# Tuning a nanobody against mouse FKBP7

The target is the FKBP-type domain of the mouse peptidyl-prolyl cis-trans isomerase FKBP7: GDLLNAHYDGYLAKDGSKFYCSRTQDEGHPKWFVLGVGHVIKGLDIAMMDMCPGEKRKVIIPPSFAYGKEGYAEGKIPPNATLMFEIELYAVT

The starting binder is a 115-residue nanobody: QVQLQESGGGLVQAGGSLRLSCAASGSISSDYFRTWYRQAPGKQREWVATMFPEGRIKYASSVEGRFTLSRDNAKNTVYLQMNSLKPEDTAVYYCNLGNEFRQYWGQGTQVTVSS

Computed backbone of the complex, before any changes:
């Protein structure tokens, strides 16, 4: 499991509404997480596996690779939601 | 809001042991991960170990077999037992609690392993 440092923004693909911005968290510091171990939803894990430091990427994540039929109420994600993430990768260690 | 306080760091001779604690104040969501990172001077931050919300644990290869994560839910505390310490383990150790949407960090605790 590589250690990644990234910013990301999350949107509902249906209407483009933004449900998450990492830049407004933790004094604006990019988030740290371990790749491939389930720290994030499967769609983000897969998307970041082939990213390089400095890369920015938009990804569309179907619900089966996100929060599925249950959704995630605390994150304002309805059931069966397709998500779009904008990812900026800062480091891989 | 959650606040984290690490403790248990210090100076220890190579081969020795230390137990780090990370105490959380406030309400902990059931979907939070509990992760230790470390950072030595002049080096990049390094993942050490993670406890998943369901209790599964993973370790970095550099510490597997020597370090053990555990928790005490009644005290909202995570422990990192560090055995067979090496000078290479010298670092500030940081506790992290959260998920992909919210993360809390402690201030860090210094571990110094002398040869």
């Amino acid at each position: 499991g590589d250690l990644l440092n990234a910013h990301y923004d999350g949107y509902l693909a249906k209407d483009g509404s933004k449900f998450y911005c990492s830049r407004t968290q933790d004094e604006g510091h990019p988030k740290w997480f371990v790749l491939g171990v389930g720290h994030v939803i499967k769609g983000l894990d897969i998307a970041m596996m082939d990213m390089c430091p400095g890369e920015k990427r938009k990804v569309i994540i179907p619900p089966s690779f996100a929060y599925g039929k249950e959704g995630y109420a605390e994150g304002k994600i309805p059931p069966n939601a397709t998500l779009m993430f904008e990812i900026e990768l800062y480091a891989v260690t | 809001q959650v606040q984290l306080q690490e403790s248990g760091g210090g100076l220890v001779q190579a081969g020795g042991s230390l137990r780090l604690s990370c105490a959380a104040s406030g309400s902990i969501s059931s979907d939070y991960f509990r992760t230790w990172y470390r950072q030595a001077p002049g080096k990049q931050r390094e993942w050490v170990a993670t406890m998943f919300p369901e209790g599964r644990i993973k370790y970095a290869s550099s510490v597997e077999g020597r370090f053990t994560l555990s928790r005490d839910n009644a005290k909202n505390t995570v422990y990192l037992q560090m055995n067979s310490l090496k000078p290479e383990d010298t670092a500030v150790y940081y506790c992290n609690l959260g998920n992909e949407f919210r993360q809390y960090w402690g201030q860090g605790t210094q571990v110094t392993v002398s040869s």

Residues are numbered sequentially along each chain, not by an antibody scheme. All structures and mutation effects here come from computational prediction, not measurement.

The nanobody's CDR3 reaches among the target's aromatic residues Y8, F19, Y20, Y67 and Y72. CDR1 and CDR2 meet a target loop carrying V37, G38 and H39, while the framework rests on the target's strand residues L3, W32 and V34. Each mutant is compared with the working design, the best sequence so far.

## The H39 loop and the neighboring strand

T35S/Q103I is predicted to make a worse interface than the starting design. In CDR1, T35 only grazes target H39, but Q103 in CDR3 lies against target K31 and hydrogen-bonds to the backbone of W32. Isoleucine's side chain cannot make that bond. The mutant has no reliable pose, however, and either mutation could be responsible.

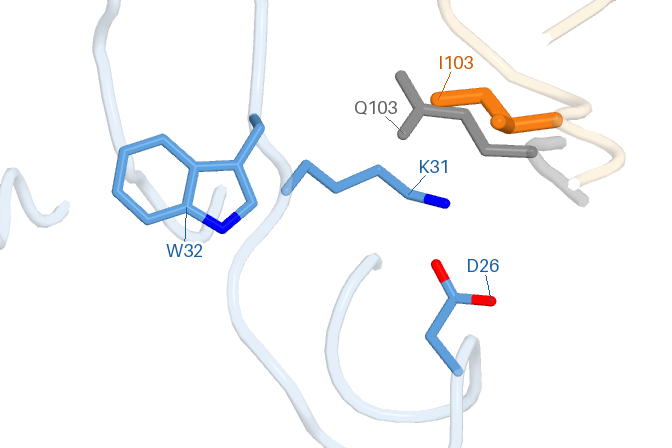
Q103I beside target D26, K31 and W32, with the old side chain gray, the new one orange and target residues blue. In every panel, a dashed line is a polar contact in that particular model; the description keeps to bonds found in a majority of the models.

F33E has the predicted advantage and becomes the working design. In CDR1, phenylalanine lies against target G38 and H39, whereas glutamate keeps only H39. Framework contacts also rearrange, with R45 reaching target L3 and T93. A polar group may suit this spot, though the contacts offer no clear explanation.

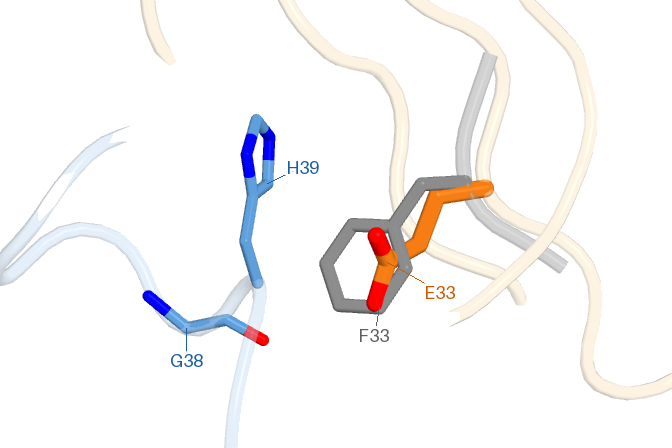
F33E beside target G38 and H39.

F52R/R56Y is dropped, with much weaker predicted binding. In CDR2, F52 covers target V37, G38 and H39, while R56 just brushes V37. Replacing the ring with a charged chain plausibly spoils that cover, but the mutant cannot be placed confidently and the two effects cannot be separated.

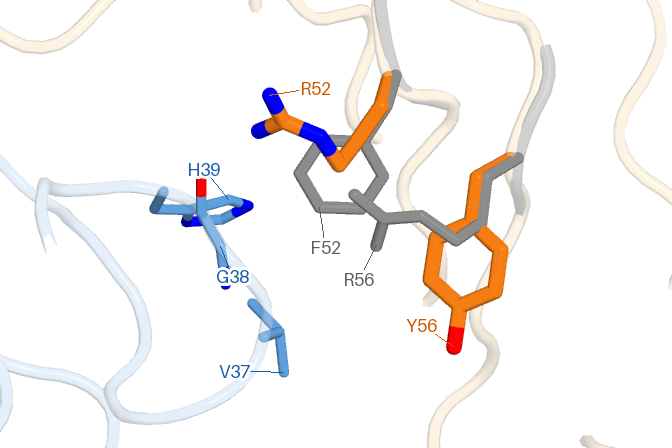
F52R/R56Y laid onto the earlier pose, near target V37, G38 and H39.

## The aromatic pocket and its rim

F101Y gives a worse modelled interface than the working design. This CDR3 ring still nestles among target F19, Y20, Y67 and Y72, and keeps its backbone hydrogen bond to Y20. Tyrosine even adds a bond to Y67, so the contacts do not account for the decline.

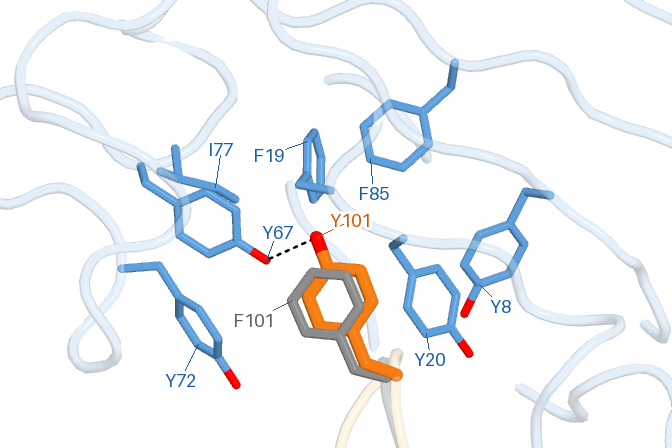
F101Y among target Y8, F19, Y20, Y67, Y72, I77 and F85.

E33Y/F101Y wins a large predicted advantage, and both mutations are carried forward. Y33 keeps the packing on target H39 and adds a hydrogen bond to its backbone. Y101 again bonds to target Y67 and now touches F85. The binder's T35 also engages target H39, and its E100 bonds to the backbone of target I41. Only E33Y distinguishes this mutant from the previous one, so Y33 makes the difference when Y101 is present.

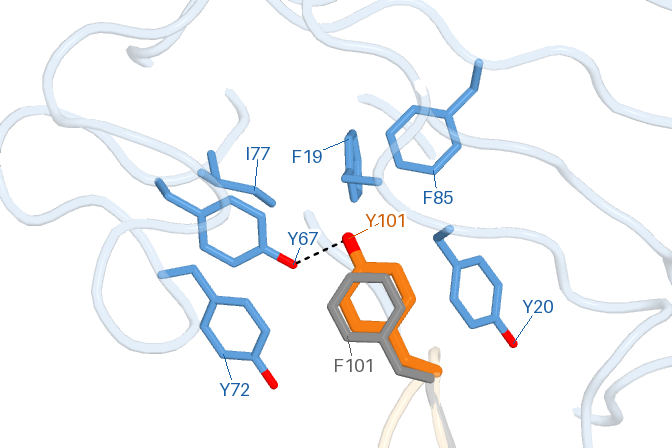
F101Y among target F19, Y20, Y67, Y72, I77 and F85.

F52N/E100G is expected to bind far more weakly and is discarded. N52 loses the ring's hold on the target's V37–H39 loop. G100 makes backbone bonds to target Y8 and H39, but gives up glutamate's contacts with V40, I41 and Y67. The binder's Y33 and Y101 each lose a hydrogen bond too. Both smaller residues probably leave gaps, in unknown proportion.

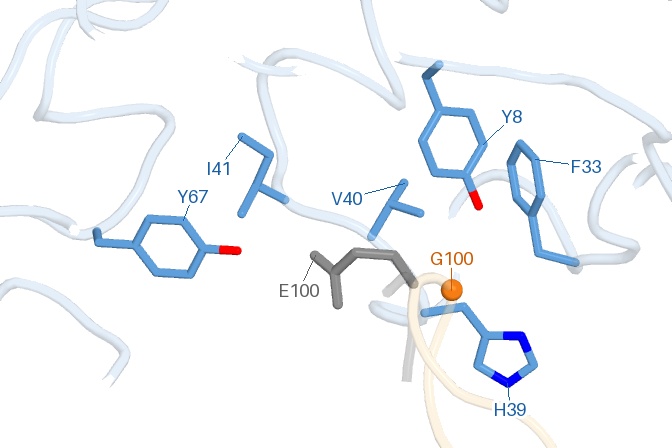
E100G near target Y8, F33, H39, V40, I41 and Y67.

## CDR1 and CDR2 around H39 and Y72

Y33L makes the predicted interface much worse. Leucine touches target V34 and H39 but has no hydroxyl for the backbone bond. The pose shifts, and the binder's T35 and D31 let go of target H39 and Y72, respectively. Y33 seems to help position the whole loop.

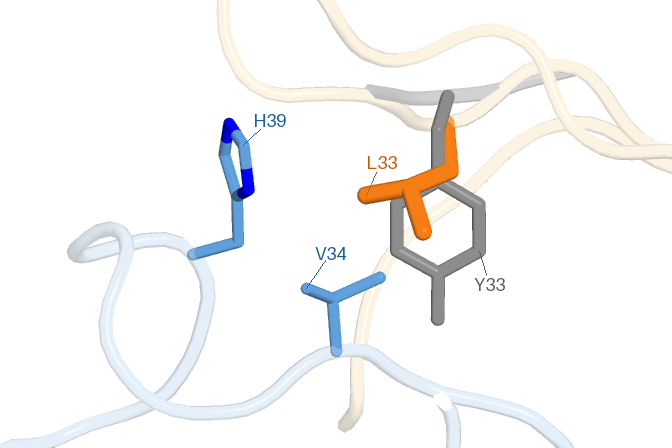
Y33L beside target V34 and H39, with the old binder laid onto the new pose.

With Y33F, the predicted advantage lies firmly with the working design. Only a hydroxyl is removed, yet no dependable pose emerges. This suggests that tyrosine's bond to the backbone of target H39 supplies something the ring alone cannot.

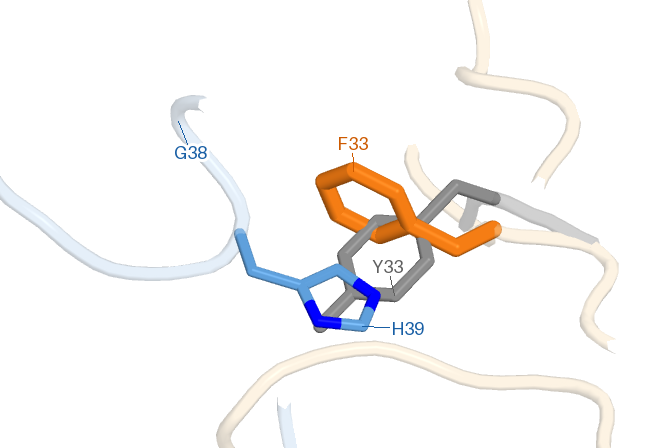
Y33F beside target G38 and H39.

T50L is dropped for far weaker modelled binding. In CDR2, threonine both hydrogen-bonds to target H39 and lies against it, while leucine merely skims V37 and H39. The binder's Y33 and T35 lose their bonds to that histidine as well. A larger, nonpolar side chain apparently unsettles this polar cluster.

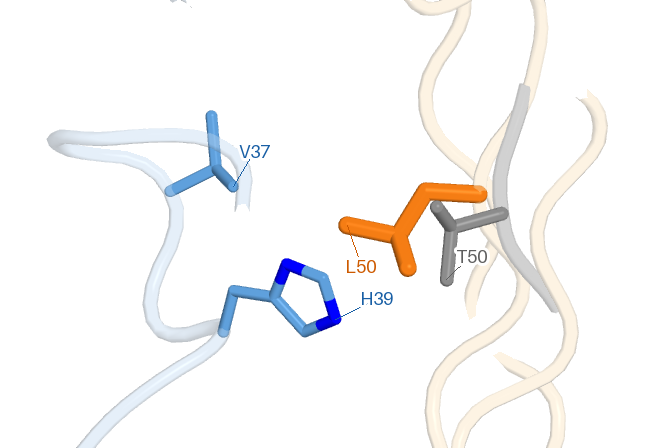
T50L beside target V37 and H39.

D31V yields a much poorer predicted interface, with no trustworthy pose. This CDR1 aspartate hydrogen-bonds to target Y72. Valine's side chain cannot, which may cost the loop an anchor.

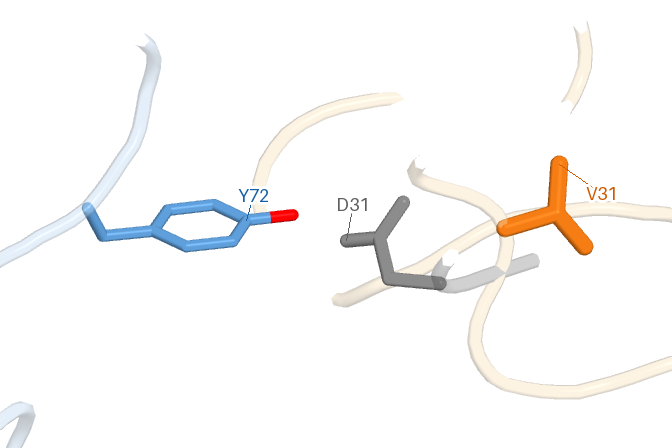
D31V beside target Y72.

## Inside the pocket

E100M takes the predicted advantage and joins the working design. Glutamate touches target V40 and hydrogen-bonds to Y67 and the I41 backbone. Methionine trades those bonds for packing against target Y8, V40, I41, L44 and F85, while keeping the backbone bond to Y8. The binder's R102 also gains a salt bridge with target D26. A flexible, uncharged chain likely suits this greasy cavity better than a carboxylate, which is costly to bury.

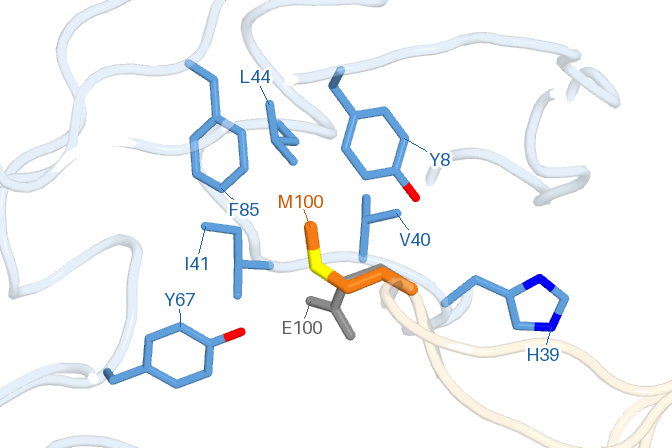
E100M among target Y8, H39, V40, I41, L44, Y67 and F85.

M100L/Y101H is rejected, as its predicted binding is far weaker. Leucine keeps most of methionine's contacts but misses target F85. Histidine still bonds to target Y67 and gains a backbone bond to Q25, but no longer packs against Y67. The binder's R102 and Q103 release target D26. Poorer filling of the pocket is plausible, though neither mutation can be singled out.

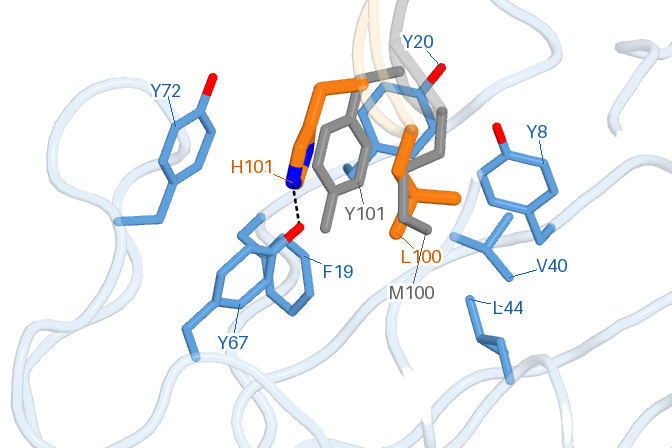
M100L/Y101H among target Y8, F19, Y20, V40, L44, Y67 and Y72.

## The loops flanking the pocket

R56W is predicted to worsen the interface. In the working design, R56 now hydrogen-bonds to the backbone of target V37, whereas tryptophan finds no lasting contact. The binder's K58 picks up a bond to that backbone, apparently without fully compensating.

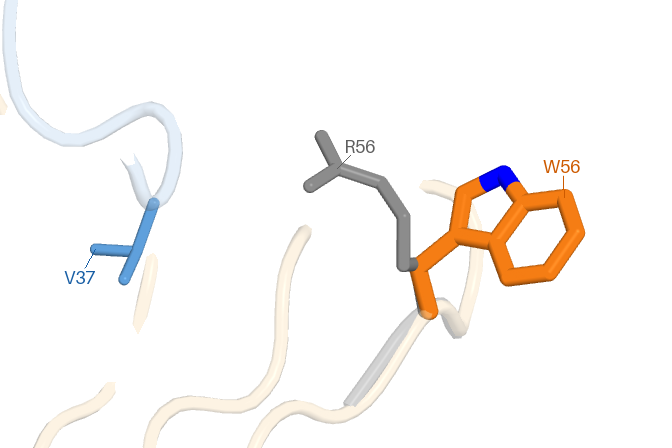
R56W beside target V37.

Y33T leaves the working design far ahead in predicted binding. Threonine has a hydroxyl but holds no stable contact with the target. It is probably too short to reach the H39 backbone as tyrosine does.

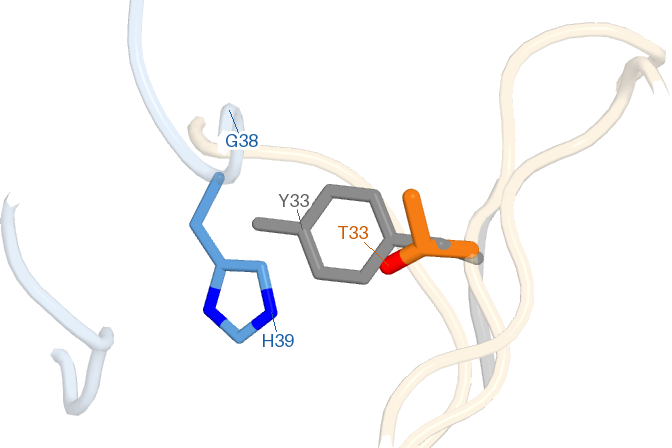
Y33T near target G38 and H39.

D31T/Y33G is dropped, being modelled to bind much more weakly. T31 only brushes target Y72 and E74, without aspartate's hydrogen bond, and G33 loses hold of target H39. Binder bonds to target D26 and T93 also disappear. Two CDR1 anchors go together, so their separate costs are unclear.

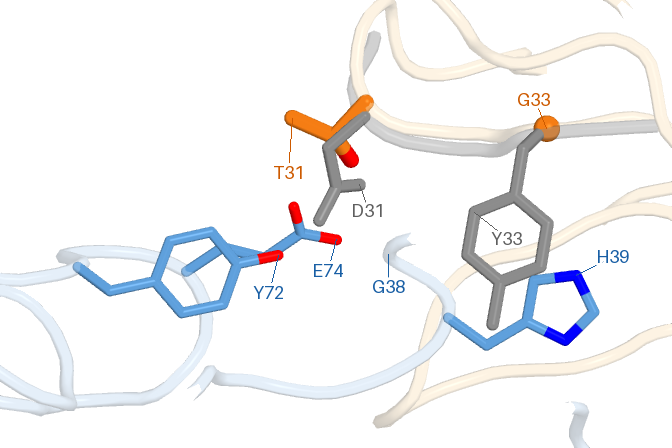
D31T/Y33G near target G38, H39, Y72 and E74.

Q103R gives a far worse predicted interface and no credible pose. Glutamine lies against target K31, bonds to the W32 backbone, and uses its own backbone to bond to D26. Arginine may be too long for this slot, and its positive charge could be unwelcome beside the lysine.

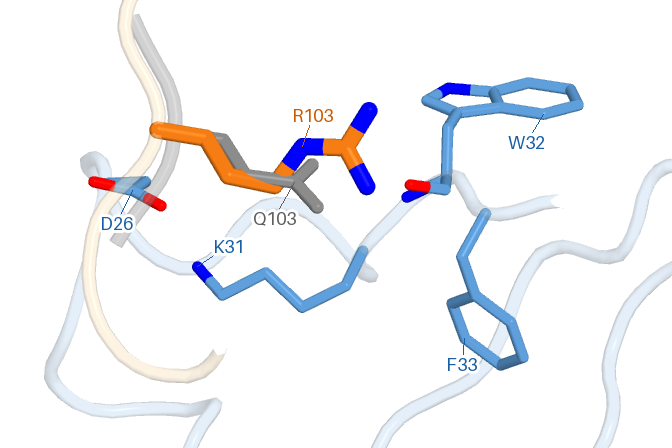
Q103R laid onto the earlier pose, near target D26, K31, W32 and F33.

For D31E/Y33F, the computed comparison strongly favors the working design. E31 preserves the bond to target Y72 but brings its negative charge close to E74. F33 lies on target G38 and H39 without the backbone bond, and binder contacts with target D26 are lost. Repulsion and the missing hydroxyl could each contribute.

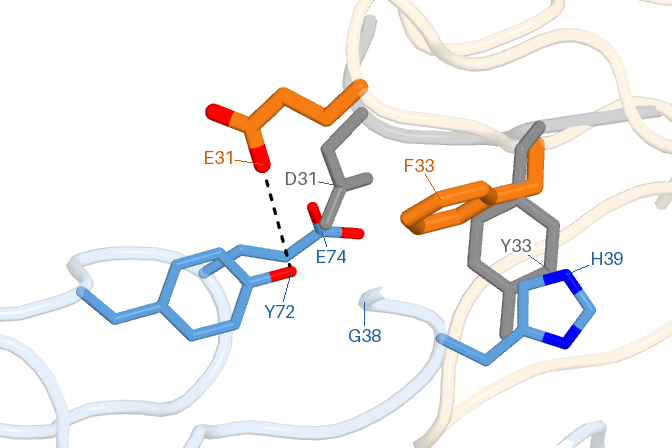
D31E/Y33F near target G38, H39, Y72 and E74.

Y33F alone, now with M100 present, is also dropped for much weaker predicted binding. The ring rests on target G38 and H39 but makes no hydrogen bond. The binder's F52 slips off target H39, its R102 leaves target D26, and its D31 comes near target E74. Losing the hydroxyl is thus enough for a large predicted penalty, even without D31E.

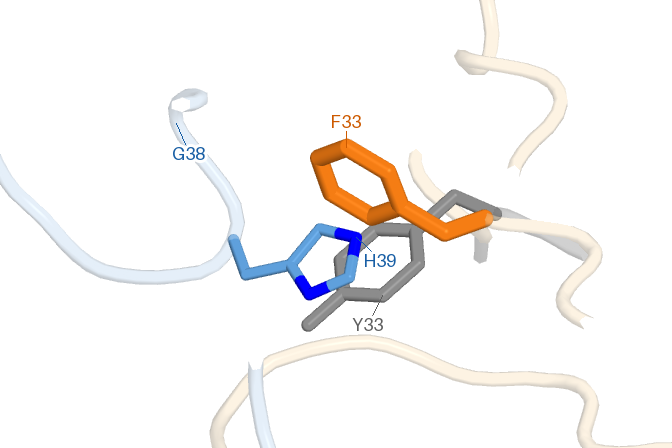
Y33F beside target G38 and H39.

## What this target wants

The best design carries F33Y/E100M/F101Y and is predicted to bind far better than the start, with a confidently modelled interface: QVQLQESGGGLVQAGGSLRLSCAASGSISSDYYRTWYRQAPGKQREWVATMFPEGRIKYASSVEGRFTLSRDNAKNTVYLQMNSLKPEDTAVYYCNLGNMYRQYWGQGTQVTVSS

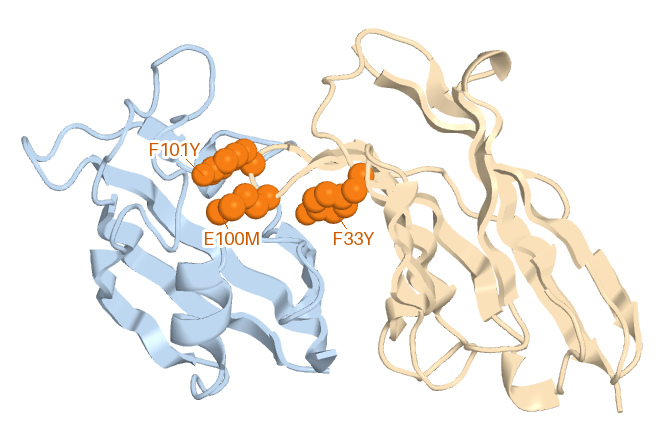
The final complex, with the target pale blue, the binder pale orange and the changed side chains as orange spheres.

In the pocket, the predictions favor a long, flexible, nonpolar residue at binder position 100 and an aromatic ring beside it. M100 reaches target L44 and F85, while Y101 sits among the target's aromatics. Tyrosine at 101 is supported only in combination with Y33.

Around target H39, they favor well-placed hydrogen bonds. Binder position 33 needs both tyrosine's reach and its hydroxyl, supported by the small polar T35 and T50, with F52 covering the target loop. At the edges, they favor keeping the binder's D31 for target Y72, R56 for the target V37 backbone, and Q103 for the target W32 backbone.

The changes to avoid, by these predictions, are shortening residue 33 or removing its hydroxyl, putting nonpolar side chains at 31 or 50, and replacing R56 with tryptophan or Q103 with arginine.